Q: What are the two sequences?

A: The target is an ArnR1-like winged helix-turn-helix domain-containing protein from Archaeoglobales, possibly just one domain of it: MEELIGHITSNRSKIKVLEVLSRKSADIRTISKITRIPLKILEGVVKELEADGILRDEDGELKITERGLRVIANLKGI

The starting design is a 93-residue minibinder: SDEARQETLAGLEAIRDGAQEAIDALEELGADEEEVEDPFFDVLAEPVDGNEALYPVYFVYESLMDIKAEEGLDLAVVMEAFYGHVEEAIAAQ

Backbone model:
């Protein structure tokens, strides 16, 4: 948990993505519009979060996982 | 190519100008940090979206904002450091 929290807090874009996904699932283009993160950069951010088990891609719909919910809860709104 | 280099330079100059405007708002006008950072992010993200040569600049900004959060720095300090980085990138073109 602490290792994942450190990983998230060192990347501002990851936090923005998780804040969106903690409220709703969405496709990557919708997340790009909400966060204003350029799509190509967002693809890399999402890939890293998927690799850490923090979100998953269900046919283009990105969803926060139970692990992801615990991570964002511990960050207390970082 | 010379066209790609000129596009990169134009993007860097737009980002530098936006960073200067953010610094002025914070230091001269006393603007709230959120009121400055939010529109500045659009100034940064727009040229980056179309140009992979600018990705390193985006990541430097992201890293500085991470440091800001960790150390409790003022946004003006971050923007001045970022401005300096962008000027170095312009000079390297």
């Amino acid at each position: 948990m602490e290792e994942l929290i450190g990983h998230i807090t060192s990347n501002r874009s990851k936090i923005k993505v998780l804040e969106v996904l903690s409220r709703k699932s969405a496709d990557i283009r919708t997340i790009s519009k909400i966060t204003r993160i350029p799509l190509k950069i967002l693809e890399g951010v999402v890939k890293e979060l998927e690799a850490d088990g923090i979100l998953r891609d269900e046919d283009g719909e990105l969803k926060i996982t139970e692990r992801g919910l615990r991570v964002i809860a511990n960050l207390k709104g970082i | 190519s010379d066209e790609a280099r000129q596009e990169t330079l134009a993007g860097l100059e737009a980002i530098r100008d936006g960073a200067q405007e953010a610094i002025d708002a914070l230091e001269e006008l006393g603007a709230d940090e959120e009121e400055v950072e939010d529109p500045f992010f659009d100034v940064l993200a727009e040229p980056v979206d179309g140009n992979e040569a600018l990705y390193p600049v985006y990541f430097v900004y992201e890293s500085l904002m991470d440091i800001k959060a960790e150390e409790g720095l003022d946004l003006a300090v971050v923007m001045e450091a970022f401005y300096g980085h962008v000027e170095e990138a312009i000079a390297a073109q």

Q: Where do they meet?

A: The site centers on the target's R36, I37 and P38 loop and the helical L39, K40 and I41 that follow. On binder helix 2, D38 forms a salt bridge with target R36, F41 lies against R36 and I37, and A45, V48 and D49 gather around P38. From binder helix 3, Y55, Y58 and F59 meet target I41. All structures and outcomes here are computed, with none measured by experiment.

Q: If the starting binder acquires V48T, which direction would binding move?

A: Sharply downward, most likely. V48 rests on target P38, and the threonine candidate has no reliable pose. Threonine is similar in shape but trades a methyl for a hydroxyl, which probably suits the nonpolar proline ring poorly.

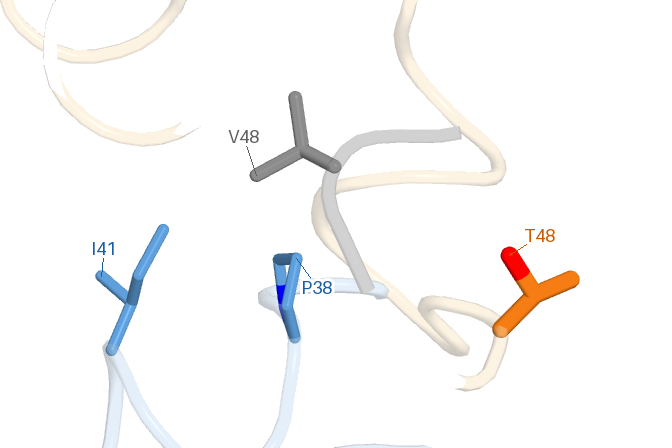
V48T near target P38 and I41, with the old side chain gray, the new one orange and target residues blue. Each close-up shows one of several predicted models, with close polar atoms joined by dashes; only those that persist from model to model count as bonds in the text.

Q: Does F59V strengthen binding?

A: No, predicted binding gets much weaker. F59 in helix 3 covers target I41, and with valine the model finds no convincing complex. The shorter side chain may be unable to reach that hydrophobic partner.

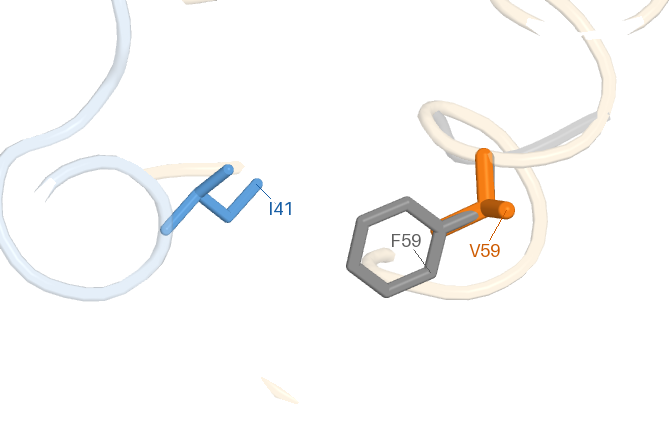
F59V beside target I41.

Q: Say what E37W does to the interaction.

A: Nothing notable; the predicted interaction holds. E37 in helix 2 has no consistent target contact here, while tryptophan leans on target R36. Aromatic rings can pair well with arginine, but this one brings no clear gain and is not kept.

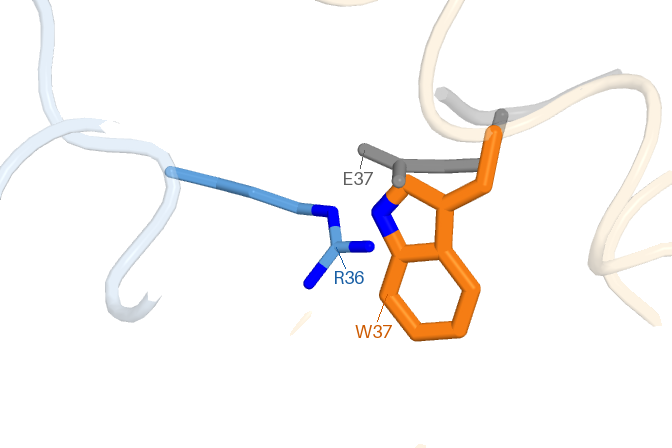
E37W beside target R36.

Q: Thinking about E70G for the binder. Worth it?

A: Probably not; binding is predicted to fall steeply. E70 makes no lasting target contact, so contacts don't explain why the pose becomes uncertain. Glycine's flexibility may destabilize helix 3.

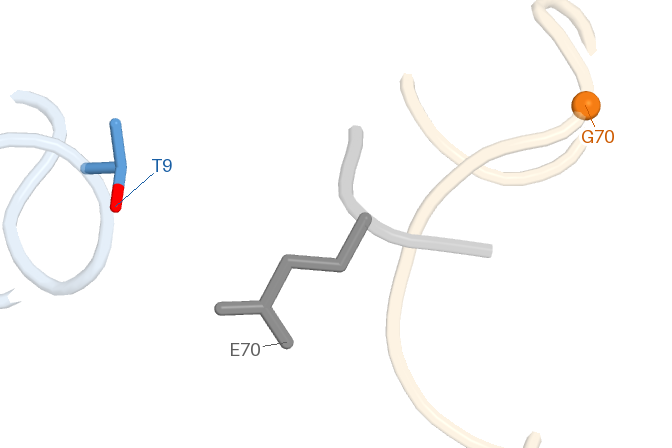
E70G with target T9.

Q: What is the expected binding outcome of D42R/A45M?

A: Probably greatly diminished binding, with no dependable pose. In helix 2, D42 has no regular target partner, while A45 sits against target P38. Methionine could crowd the proline, or arginine could be repelled by this basic surface; the pair doesn't separate them.

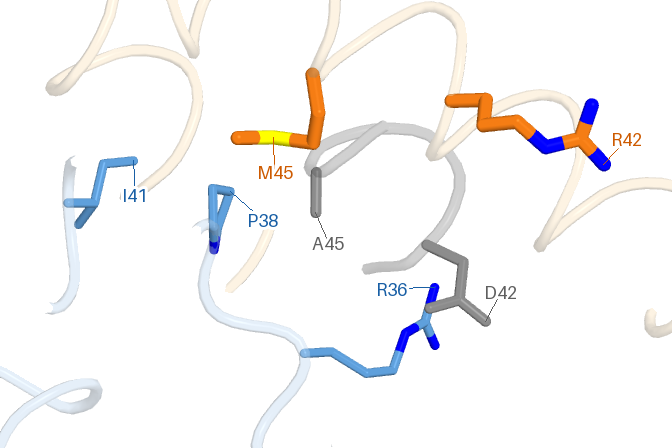
D42R/A45M with target R36, P38 and I41.

Q: If the running best acquires F41Y/D66G, which way would binding move?

A: Far downward, most likely, and the placement becomes unclear. F41 lies on target R36 and I37, and D66 only grazes target R12. The added hydroxyl may fit badly, or glycine may weaken helix 3.

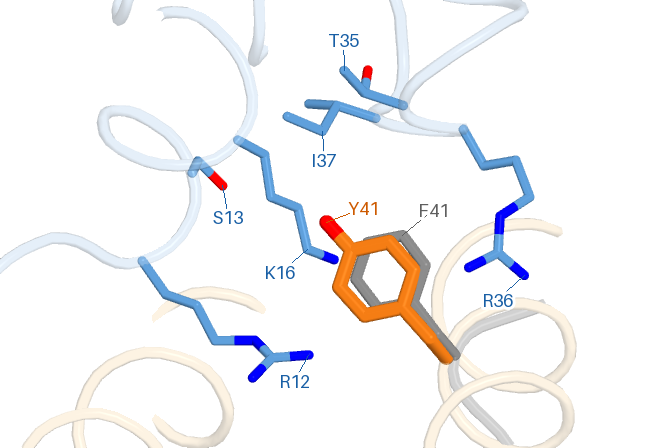
F41Y, with target residues including R36 and I37.

Q: Does A45N strengthen binding?

A: No, it is predicted to get much weaker. Alanine's methyl meets target P38, whereas asparagine yields no trustworthy pose. A larger, polar amide is probably hard to accommodate so near the ring.

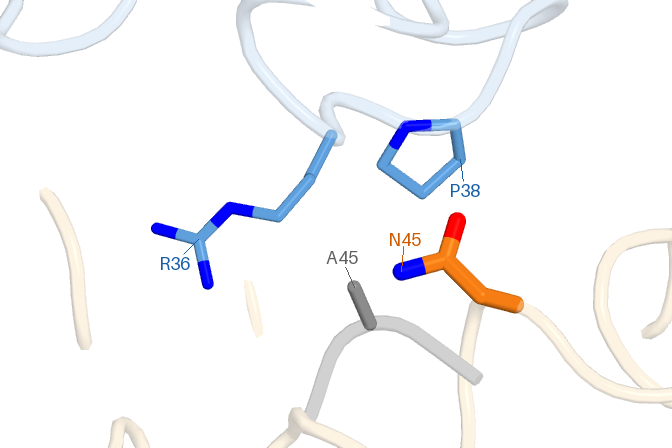
A45N near target R36 and P38.

Q: Say what L29N does to the interaction.

A: It tightens the predicted interaction, and this candidate becomes the running best. Neither leucine nor asparagine at this helix 1 position steadily touches the target, so direct contacts don't explain the gain.

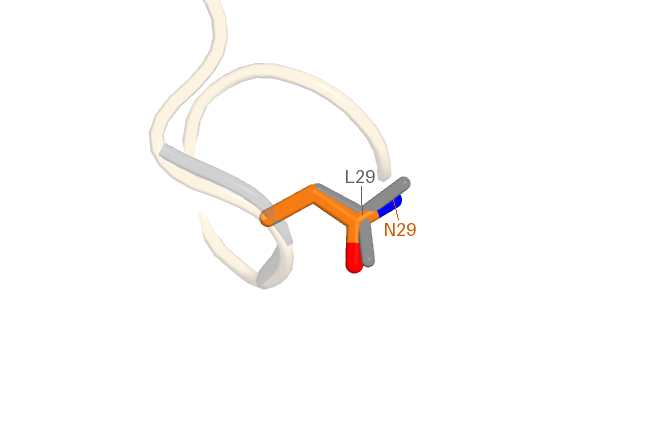
L29N, with no target residue close enough to draw.

Q: Thinking about A45S. Worth it?

A: Not for binding; no change is expected, and alanine stays. Serine rests on target P38 as alanine does. Set beside the asparagine result, this suggests that small size matters more here than strict hydrophobicity.

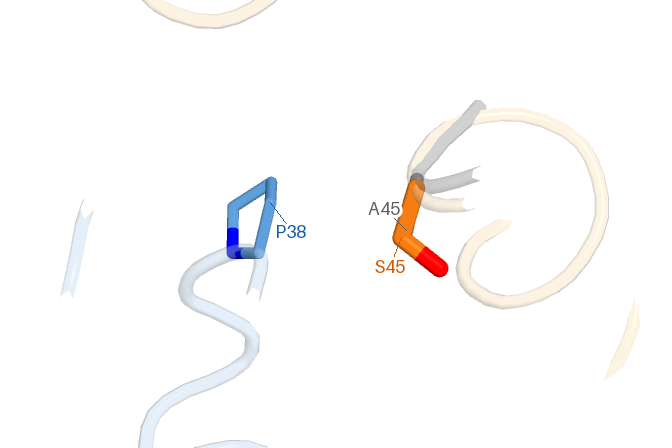
A45S beside target P38.

Q: What is the expected binding outcome of F41V/D49E?

A: Probably much weaker binding, without a settled pose. In the running best, F41 spans target R36, I37 and P38, while D49 touches P38 and hydrogen-bonds to the backbone of target L39 and K40. Valine offers less surface and glutamate may overshoot that backbone; either could be responsible.

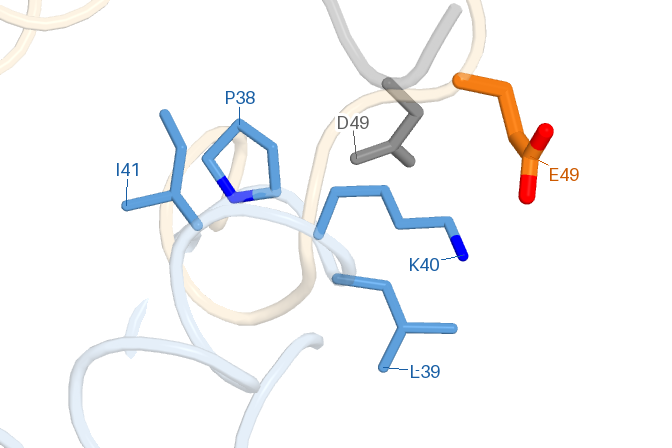
D49E with target P38, L39, K40 and I41.

Q: If the running best acquires E37R/D49E, where would binding go?

A: Steeply downward, most likely, with no credible complex. E37 now forms a salt bridge with target R36, which arginine would turn into a meeting of like charges. Lengthening D49 may also disrupt its backbone bonds, though D49E is not isolated here either.

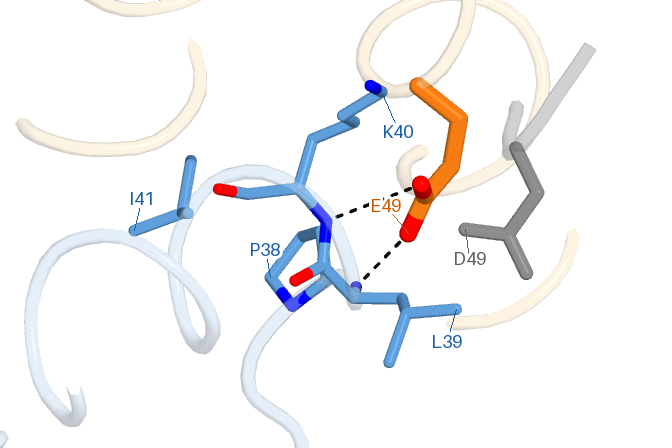
D49E near target P38 through I41.

Q: Does F41W strengthen binding?

A: No, modelled binding gets far weaker and the pose is no longer reliable. Tryptophan may be too bulky for phenylalanine's place along target R36, I37 and P38. Together with the paired tyrosine and valine candidates, this hints at a shape-specific fit.

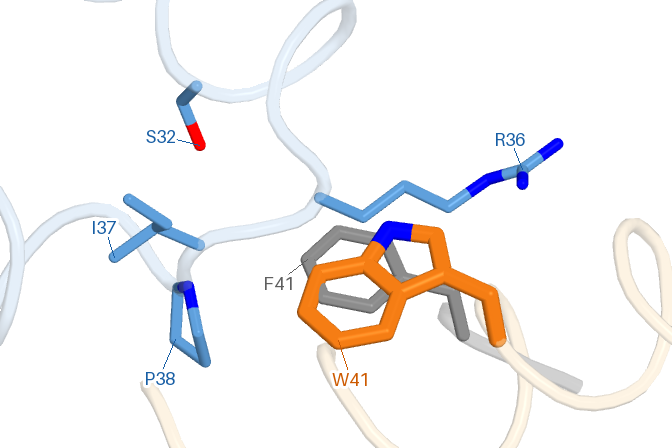
F41W with target S32, R36, I37 and P38.

Q: Say what D49N does to the interaction.

A: It tightens it in the prediction, and N49 joins N29 in the running best. Asparagine keeps the hydrogen bonds to the backbone of target L39 and K40 and still lies against P38 and K40, though packing with L39 is not seen. A neutral amide with the same reach may cost less to bury than a carboxylate.

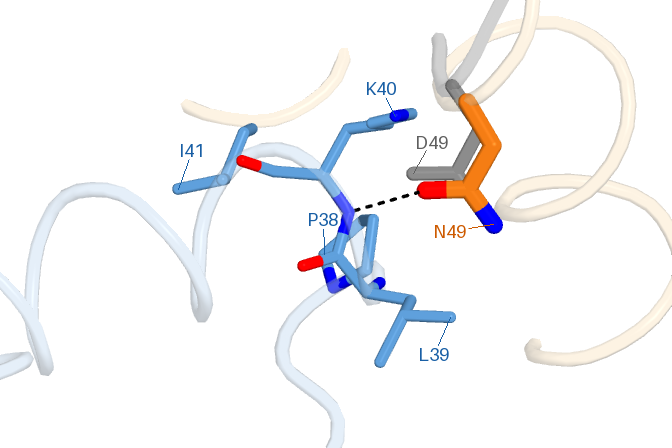
D49N with target P38, L39, K40 and I41.

Q: Thinking about A69P. Worth it?

A: Not for binding; no change is expected. Neither residue holds a target contact. Proline often disturbs helices, yet seems tolerated at this point in helix 3. The swap is not carried forward.

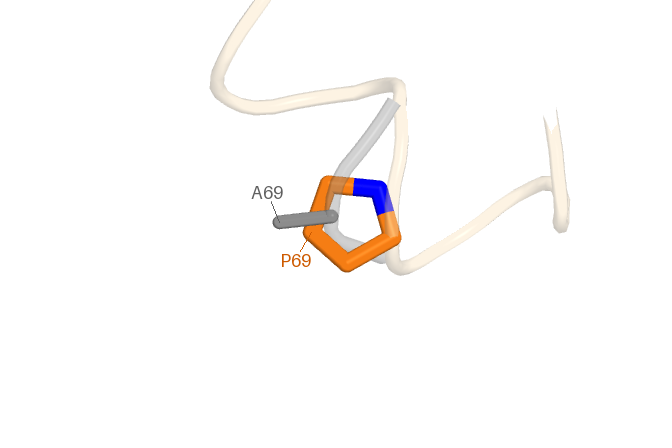
A69P, with no target residue near enough to show.

Q: What is the expected binding outcome of N49V?

A: Probably severely diminished binding, with no well-defined pose. Valine's side chain cannot hydrogen-bond to the backbone of target L39 and K40, which suggests that nonpolar packing near P38 is no substitute.

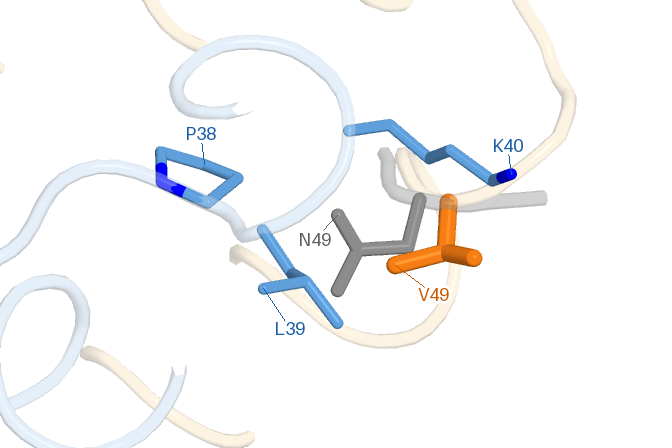
N49V with target P38, L39 and K40.

Q: If the running best acquires N49F/E62D, which direction would binding move?

A: Far downward, most likely, leaving the placement uncertain. Phenylalanine replaces N49's backbone-binding amide with a bulky ring. In helix 3, E62 hydrogen-bonds to target S13 and forms a salt bridge with target K16, which the shorter aspartate might miss. The valine result makes position 49 a suspect, but both swaps could contribute.

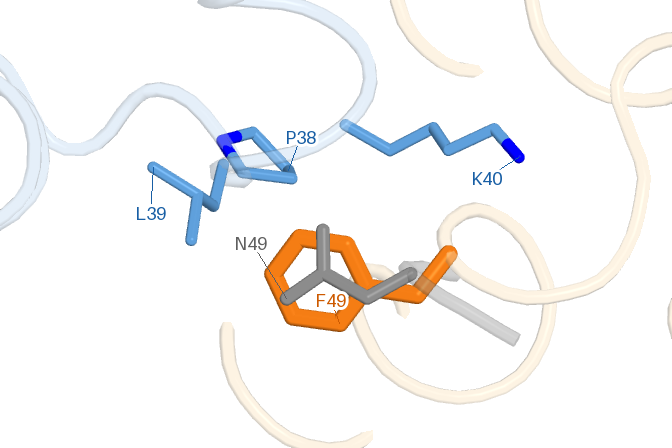
N49F with target P38, L39 and K40.

Q: Does D42E strengthen binding?

A: No, predicted binding stays about the same. D42 has no steady partner, and the longer glutamate just brushes target K33. That seems too marginal to matter, so aspartate stays.

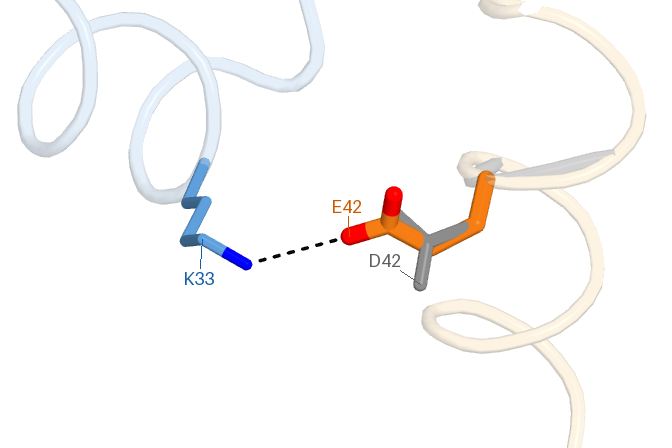
D42E near target K33.

Q: Say what E52K/E62S does to the interaction.

A: It tightens the modelled interaction, and both swaps enter the running best. Position 52 in helix 3 has no steady target contact before or after. S62 gives up glutamate's bond to target S13 and salt bridge to K16, hydrogen-bonding to K16 instead, while binder F59 gains contact with target G6. A smaller residue may let the helix settle closer, but neither swap can be credited alone.

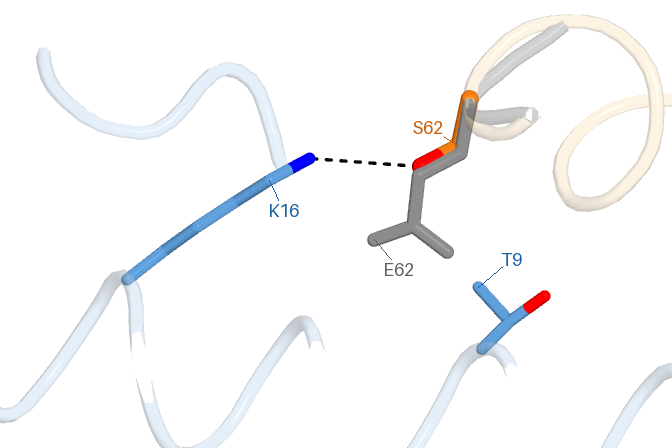
E62S with target T9 and K16.

Q: Thinking about D74P/A89V. Worth it?

A: Probably not; binding is predicted to fall a long way. Position 74 in a loop and position 89 in helix 4 lack steady target contacts with either residue. Yet the pose shifts, and packing of N49 on target L39 and of F59 on target G6 is lost. The swaps may alter the binder's own shape.

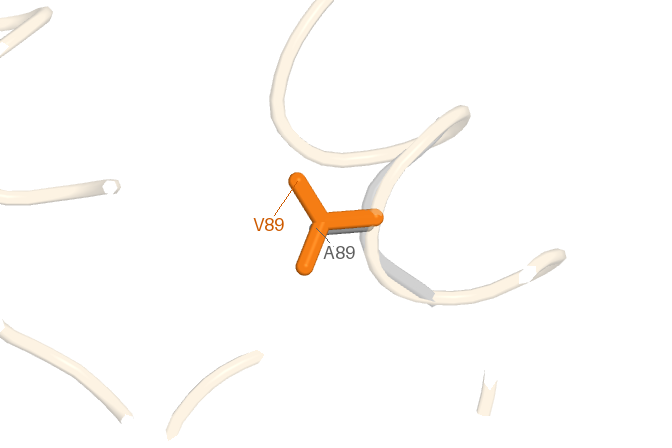
A89V, with no target residue close enough to draw.

Q: Which design is best overall?

A: The candidate carrying L29N/D49N/E52K/E62S, which is predicted to bind far better than the start, with a confidently modelled interface: SDEARQETLAGLEAIRDGAQEAIDALEENGADEEEVEDPFFDVLAEPVNGNKALYPVYFVYSSLMDIKAEEGLDLAVVMEAFYGHVEEAIAAQ

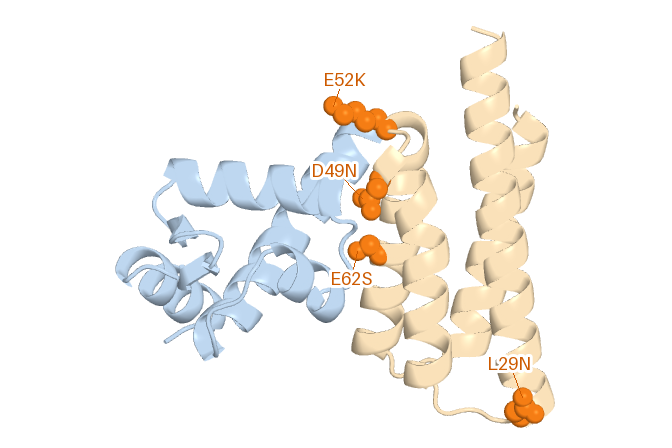
The whole final complex, with the target pale blue, the binder pale orange and side chains that differ from the start as orange spheres.

Q: What does this target want from a binder?

A: The predictions favor a close fit around target I37, P38 and I41. That means phenylalanine at binder positions 41 and 59, nonpolar valine at 48, and a small alanine or serine at 45. Binder Y55 and Y58 add to the packing, with Y58 also bonding to the backbone of target R36. Position 49 needs a short hydrogen-bonding side chain for the backbone of target L39 and K40, with asparagine preferred over aspartate.

Around this core, the final model pairs binder E34, E37 and D38 with target R36, and binder D66 with target R12 and K16. Not every salt bridge seems necessary, since S62 serves well in combination with K52. N29 is also favored, for reasons the contacts don't show.

The predictions argue against extra bulk at 41 or 45, threonine at 48, valine at 59 and hydrophobic residues at 49. They also call for caution with glycine in helix 3 and with swaps like D74P/A89V, since residues that make no steady target contact can still unsettle the modelled complex.